# Side-chain substitutions in an antibody Fv against a MafI family immunity protein

The site on this Burkholderiaceae MafI family immunity protein posed a mixed chemical problem: its helices placed hydrophobic side chains among acidic ones, which are costly to bury without polar partners.

Target sequence: MENKHLVKAIVDFAIFLEYTDERLLDADVALGAMEQLSGELLEMSMGERKVFAQCCADLAPSYGNREQFVRDLPVALGIDS

Starting Fv: VH: EVQLVESGGGLVQPGGSLRLSCAASGFTLSYSTMHWVRQAPGKGLEWVASIRISVGITYYADSVKGRFTISADTSKNTAYLQMNSLRAEDTAVYYCARHVRFASLDLEYWGQGTLVTVSS VL: DIQMTQSPSSLSASVGDRVTITCRASQSISSYLAWYQQKPGKAPKLLIYSASTLQSGVPSRFSGSRSGTDFTLTISSLQPEDFATYYCQQGRSYPLTFGQGTKVEIK

Co-folded model of the target and the binder:
Amino acid sequence: MENKHLVKAIVDFAIFLEYTDERLLDADVALGAMEQLSGELLEMSMGERKVFAQCCADLAPSYGNREQFVRDLPVALGIDS
Amino acid sequence: EVQLVESGGGLVQPGGSLRLSCAASGFTLSYSTMHWVRQAPGKGLEWVASIRISVGITYYADSVKGRFTISADTSKNTAYLQMNSLRAEDTAVYYCARHVRFASLDLEYWGQGTLVTVSS
Amino acid sequence: DIQMTQSPSSLSASVGDRVTITCRASQSISSYLAWYQQKPGKAPKLLIYSASTLQSGVPSRFSGSRSGTDFTLTISSLQPEDFATYYCQQGRSYPLTFGQGTKVEIK
């Protein structure tokens, strides 16, 4: 089941957590939020993980200087090896 | 103030075991990734192991797989490195380290290190 | 595994010199490259992350740059406290890997 808009929402929020200036978003709070997101995504089935990773790859070219972060996000989250 | 303090180093014979501790203060370990990096006397830095504590995912250098185990006890705010089947080439200062950014594995905080000597 | 080839292994320089240290990754690591400074008997200290971003508290005479898989640490005007060993490190993927180190010594 593909849901690219849900994946895009998750990707956009991950970018917010990773790249928001530390003066606006405390780095430890951002890290904690990212780890909680990862923990929930790790509950996905192997099939769901593959769909998520493919969506990230498909979306990545549209993210400019964030393209590589988006391509690497499934691995960084621990849902893709 | 973030602090990391290693302990548990010492002299051990080849084939022996040792457990290193990394006591953390100024932050809670629950959502951290902790790393062990070692440096043999007069040599460069070598990454050893990491643990993503919230999800229990561990990573090991090939040189230590099957012999070393990284773990954490969040109730004690302490990470551990259990080292078994020690060899002379494991002689090094062992640092624990922490990164703050999720995707970029830059080691912002380091302890001062604990010396492990493996010698007959 | 990603190999980091750092050069030179050592150099001698005088206070005020411009110093350049290079690191090459064996494959793309994007900008996930960190530089560390280490003085004898001390833990490494993060200087630069993301190839070119200075860590808080690091003097502006330090800079980093990237061209493809080639990375450079530059000290624009060497100071007495900069005599140390420098390491690059890729932080894109496990295993984390370091360059061999560059010892910067007083001439």

All structures and effects on binding came from computational prediction, not measurement. HC and LC mark the binder's heavy and light chains, each numbered sequentially; unprefixed residues belong to the target.

## HC S104R and LC Y32M

Prediction placed HC S104R with LC Y32M far above the starting design. In CDR-H3, serine had only grazed E18, whereas arginine hydrogen-bonded to it through its backbone and added charge that may suit this acidic surface. The methionine gave up tyrosine's marginal contacts with Y19, F69 and D72. HC R101 gained a bond to the T20 backbone, while HC V100 lost its packing against A27. This mutant became the working design.

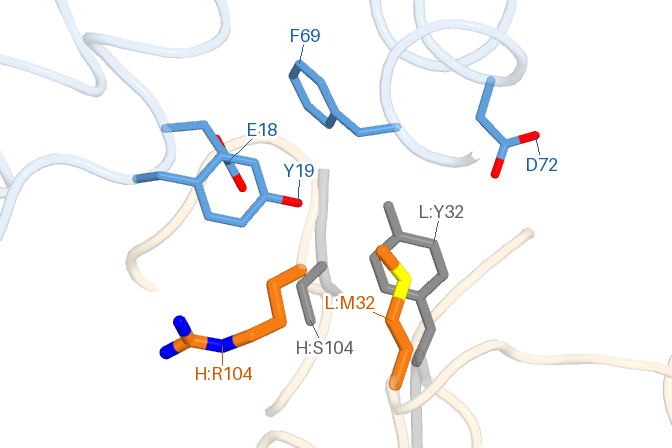
HC S104R and LC Y32M near E18, Y19, F69 and D72, with old side chains gray, new ones orange and target residues blue. In every panel, a dashed line is a polar contact in that particular model; a bond that most other predictions lack is treated as absent in the text.

## HC R104S and LC Q55R

HC R104S with LC Q55R was expected to weaken binding. Restoring serine removed the new bonds to E18 and T20, while LC position 55 made no lasting contact either way. This suggested that HC R104 had contributed to the earlier gain, and it was retained.

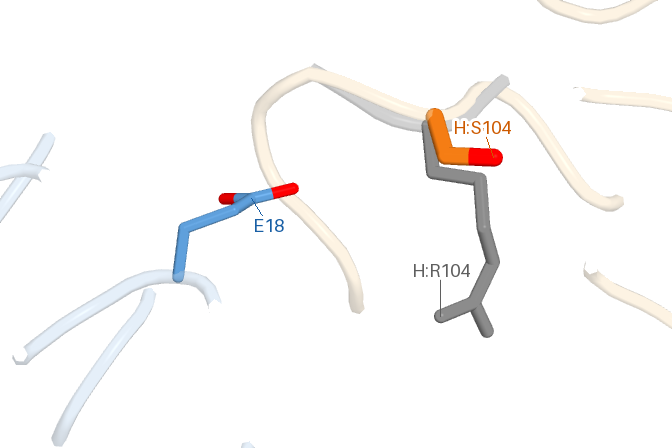
HC R104S beside E18.

## HC S54R and HC R101Y

For HC S54R with HC R101Y, the predicted verdict was strongly unfavorable. In CDR-H2, arginine replaced serine's hydrogen bond to E35 with packing against E35 and Q36. Tyrosine reached E22 and A27 but lost the bonds from HC R101 to the E18 and T20 backbone, which the new contacts apparently could not replace.

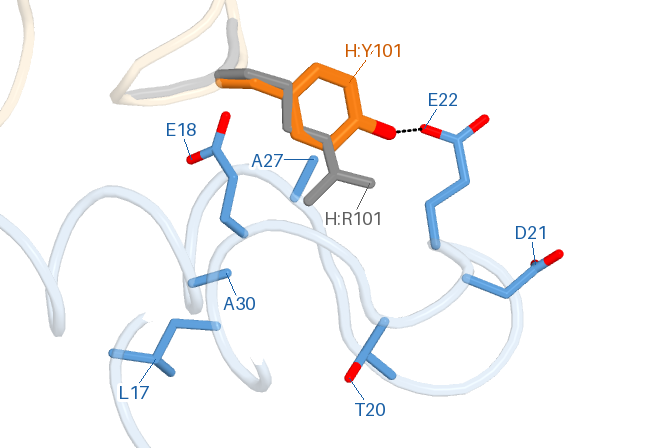
HC R101Y near E18, T20, E22 and A27.

## HC Y31N, HC R98K and HC E108K

The mutant combining HC Y31N, HC R98K and HC E108K was modelled as a stronger binder. In CDR-H1, the smaller asparagine kept G32 but released E35 and Q36. HC K98 lost arginine's salt bridge to D28, which instead accepted a hydrogen bond from HC T28. HC S54 and HC R101 gained packing against E35 and E18, respectively. HC position 108 made no stable contact, although its charge reversal may have favored the acidic target. All three substitutions entered the working design.

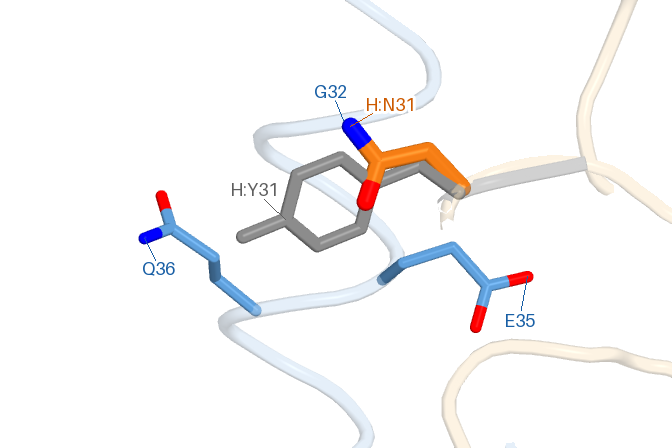
HC Y31N near G32, E35 and Q36.

## HC F102M and LC S30N

Modelling put HC F102M with LC S30N below the working design. The CDR-H3 phenylalanine had nestled against L31, M34, E35, A76 and L77; methionine lost A76, perhaps filling this largely hydrophobic patch less well. LC N30 added a hydrogen bond to D72, while HC T28 lost its bond to D28.

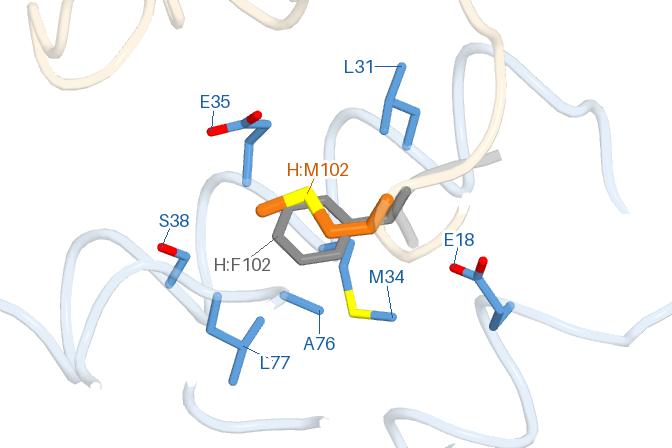
HC F102M among L31, M34, A76 and L77.

## HC I57S, HC V100Y and HC R101G

HC I57S, HC V100Y and HC R101G together were predicted to weaken binding greatly. The complex could not be modelled reliably, leaving the new contacts unknown. The isoleucine and valine had been peripheral, so removal of the arginine that bonded to E18 and T20 was a plausible cause.

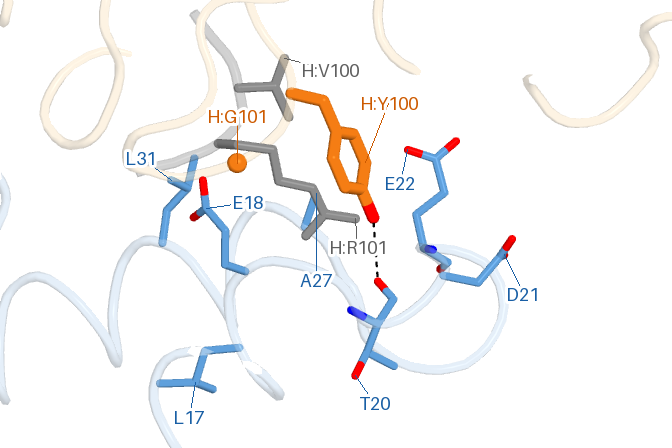
HC R101G and HC V100Y near E18, T20, E22 and A27.

## HC S54N, HC R101W and HC A103L

The computed verdict on HC S54N, HC R101W and HC A103L was strongly negative. Asparagine bonded to the E35 backbone, and leucine extended alanine's contact with F69 to D72 and A76. Tryptophan lay against E18 and E22 without arginine's bonds to the target backbone, suggesting that bulk was a poor exchange for them.

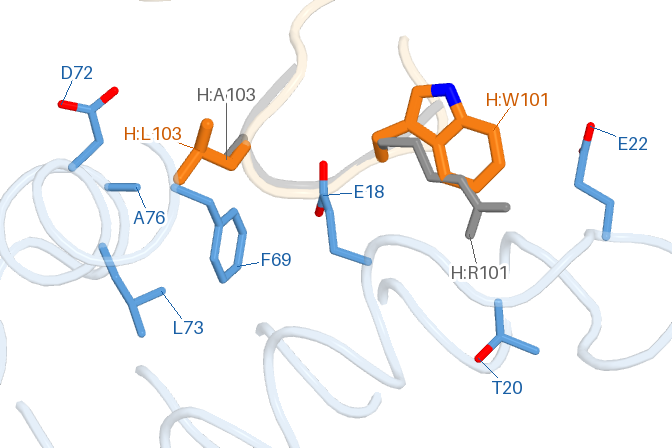
HC R101W and HC A103L near E18, E22, F69 and D72.

## HC V55H, HC R101M and LC R92S

With HC V55H, HC R101M and LC R92S, the Fv was a much weaker predicted binder. Histidine kept valine's contact with L42 and added hydrogen bonds to E35. However, methionine merely rested against E18, and serine abolished the CDR-L3 salt bridge to D72. Losing both arginines probably outweighed the additions.

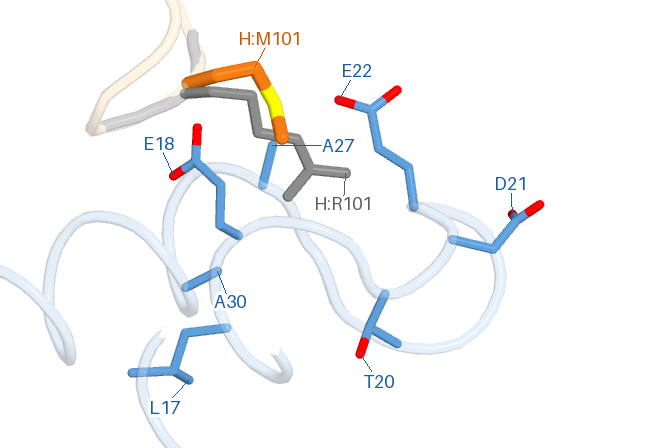
HC R101M near E18, T20 and E22.

## HC T33K and HC R101N

HC T33K with HC R101N fell below the working design in prediction. Lysine, like threonine, only skimmed E35, and asparagine seemed too short to reach the E18 and T20 backbone. New contacts from HC K98 to D28 and HC R104 to E18 did not compensate.

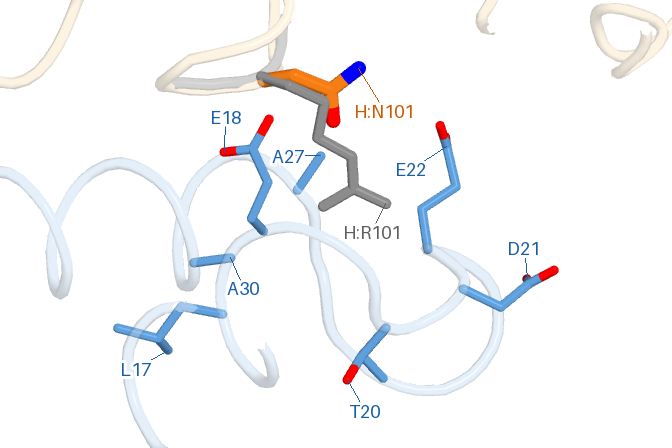
HC R101N near E18, T20 and A27.

## HC R52N and LC R92S

HC R52N with LC R92S was expected to reduce binding sharply, and no dependable pose emerged. HC R52 had formed a salt bridge with E35 and hydrogen bonds to S38 and the A76 and L77 backbone, while LC R92 had paired with D72. Short, neutral replacements presumably could not sustain this network.

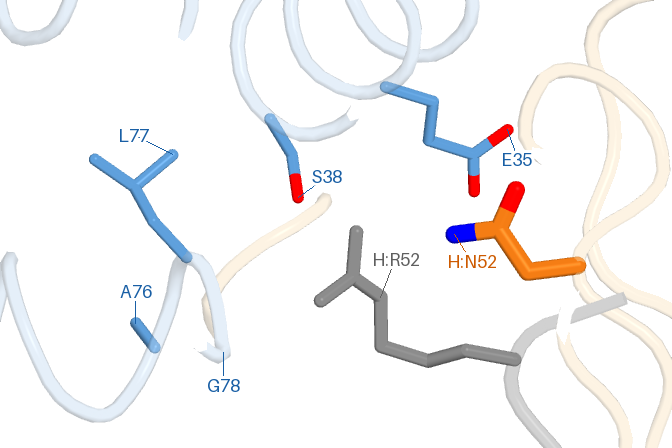
HC R52N near E35, S38, A76 and L77.

## HC V55I, HC R101K and LC S30H

For HC V55I, HC R101K and LC S30H, the modelled result was unfavorable. Isoleucine preserved the L42 contact, and histidine added a hydrogen bond to Q68. Lysine kept the charge and the bond to the E18 backbone but lost T20, suggesting that arginine's branched array of donors mattered.

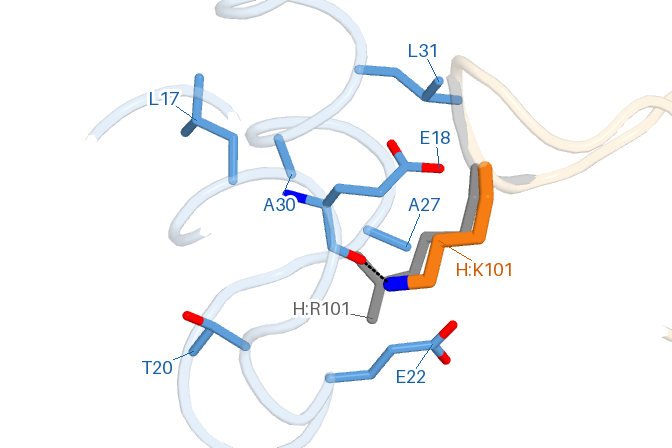
HC R101K near L17, E18 and T20.

## HC T28S and HC F102Y

The mutant carrying HC T28S and HC F102Y was computed to bind much more weakly. Serine lost the hydrogen bond to D28. Tyrosine retained phenylalanine's contacts and added a bond to the A76 backbone, so the contacts did not readily explain so large a decline. Burying the hydroxyl may have been costly.

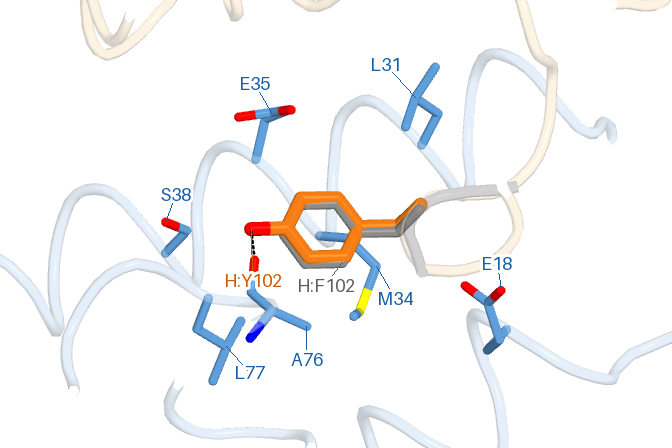
HC F102Y among L31, M34, A76 and L77.

## HC R101K and HC F102Q

Prediction ranked HC R101K with HC F102Q far below the working design. Lysine again missed T20. Glutamine hydrogen-bonded to E35 and the A76 backbone, but its polar amide probably suited L31, M34 and L77 less than the phenyl ring had.

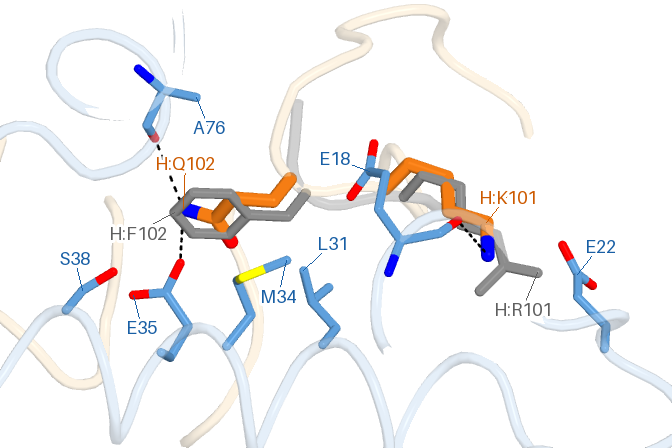
HC F102Q and HC R101K near E18, M34, E35 and A76.

## HC N31D, HC S32A and LC S30R

HC N31D, HC S32A and LC S30R together were predicted to weaken binding. Their respective contacts with G32, L31 (marginal) and Q68 were unchanged, but HC T28 lost its bond to D28. The new aspartate may have been repelled by the acidic surface.

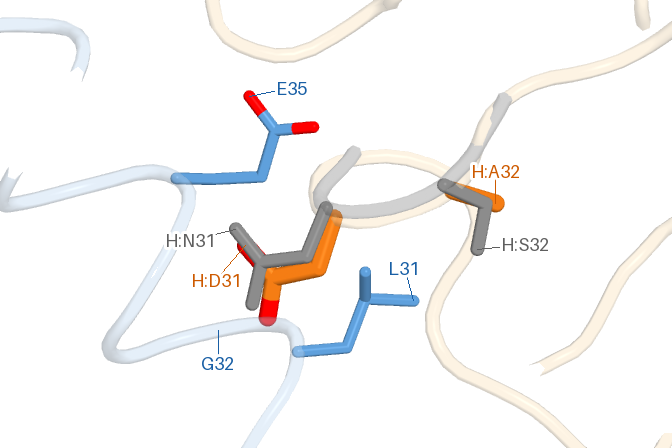
HC N31D and HC S32A near L31, G32 and E35.

## HC T33S, HC R101K and HC F102I

The predicted verdict on HC T33S, HC R101K and HC F102I was strongly unfavorable. Serine remained at the fringe of E35, lysine lacked the T20 bond, and the shorter isoleucine no longer reached A76 or L77. HC S54 and HC T28 also lost their hydrogen bonds.

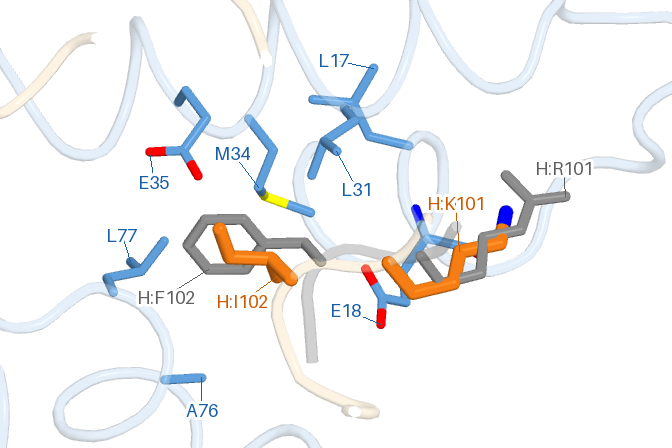
HC F102I and HC R101K near E18, L31, A76 and L77.

## HC T33R, HC F102L and LC R92Y

HC T33R, HC F102L and LC R92Y gave a much weaker modelled binder. Arginine turned a marginal contact with E35 into a salt bridge, but HC S54 lost its hold on E35, possibly through competition. Leucine lacked phenylalanine's packing against E35, and tyrosine replaced the D72 salt bridge with a hydrogen bond and packing.

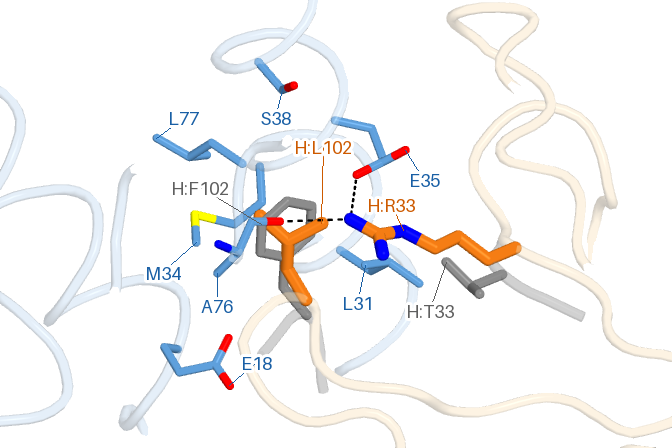
HC F102L and HC T33R near M34, E35 and A76.

## HC T28Q, HC I57V and HC R104Y

Computation placed HC T28Q, HC I57V and HC R104Y far below the working design. Glutamine lost D28, and valine lost faint contacts with L42 and G78. Tyrosine lay against E18, Y19 and F69, where arginine by now only brushed E18. However, it removed a positive charge, and HC R101 lost T20; either may have contributed.

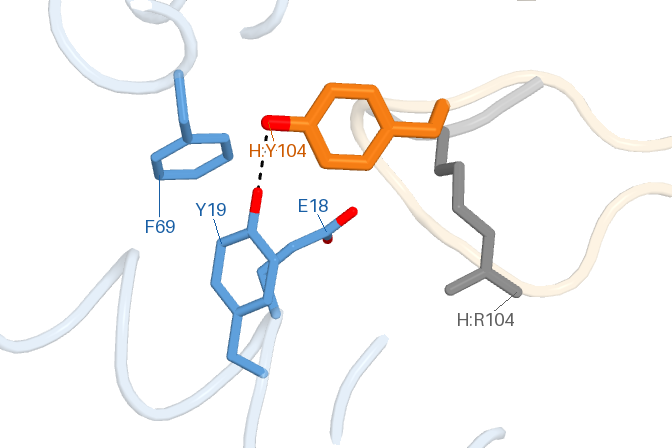
HC R104Y near E18, Y19 and F69.

## HC R52Q, HC V100F and HC A103S

HC R52Q, HC V100F and HC A103S together were expected to weaken binding severely, and their placement on the target was uncertain. Loss of the arginine network around E35 was a likely cause, although added bulk near A27 or a polar serine beside F69 could not be excluded.

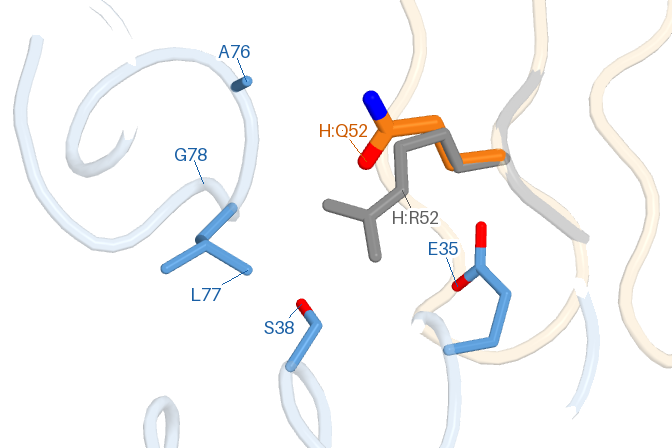
HC R52Q, laid onto the working design's pose, near E35, S38, A76 and L77.

## The final design and the target's preferences

The best design carried HC Y31N, HC R98K, HC S104R, HC E108K and LC Y32M. Its interface was confidently modelled, and it was predicted to bind far better than the starting Fv.

Final Fv: VH: EVQLVESGGGLVQPGGSLRLSCAASGFTLSNSTMHWVRQAPGKGLEWVASIRISVGITYYADSVKGRFTISADTSKNTAYLQMNSLRAEDTAVYYCAKHVRFARLDLKYWGQGTLVTVSS VL: DIQMTQSPSSLSASVGDRVTITCRASQSISSMLAWYQQKPGKAPKLLIYSASTLQSGVPSRFSGSRSGTDFTLTISSLQPEDFATYYCQQGRSYPLTFGQGTKVEIK

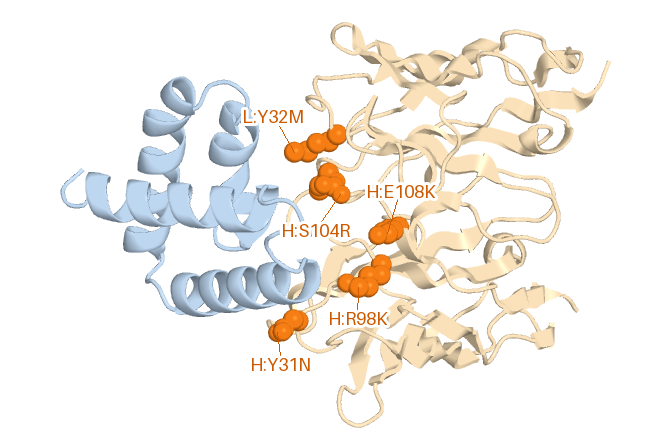
The final complex, with the target pale blue, the binder pale orange and substituted side chains as orange spheres.

Because substitutions came in groups, individual preferences remained inferences. The predictions favored phenylalanine at HC 102 against L31, M34, A76 and L77, surrounded by arginines: HC R101 at the E18 and T20 backbone, HC R52 at E35, and LC R92 at D72. Smaller residues completed the interface, with HC T28 and HC S54 bonding to D28 and E35, and HC V55 and HC A103 covering L42 and F69. Added positive charge at HC 104 and HC 108 accompanied the gains, although new cations elsewhere did not rescue other mutants.

The predictions disfavored replacing the central phenylalanine or these arginines, even with tyrosine at HC 102 or lysine at HC 101, and placing an acid at HC 31. Extra contacts did not make up for disturbing that core.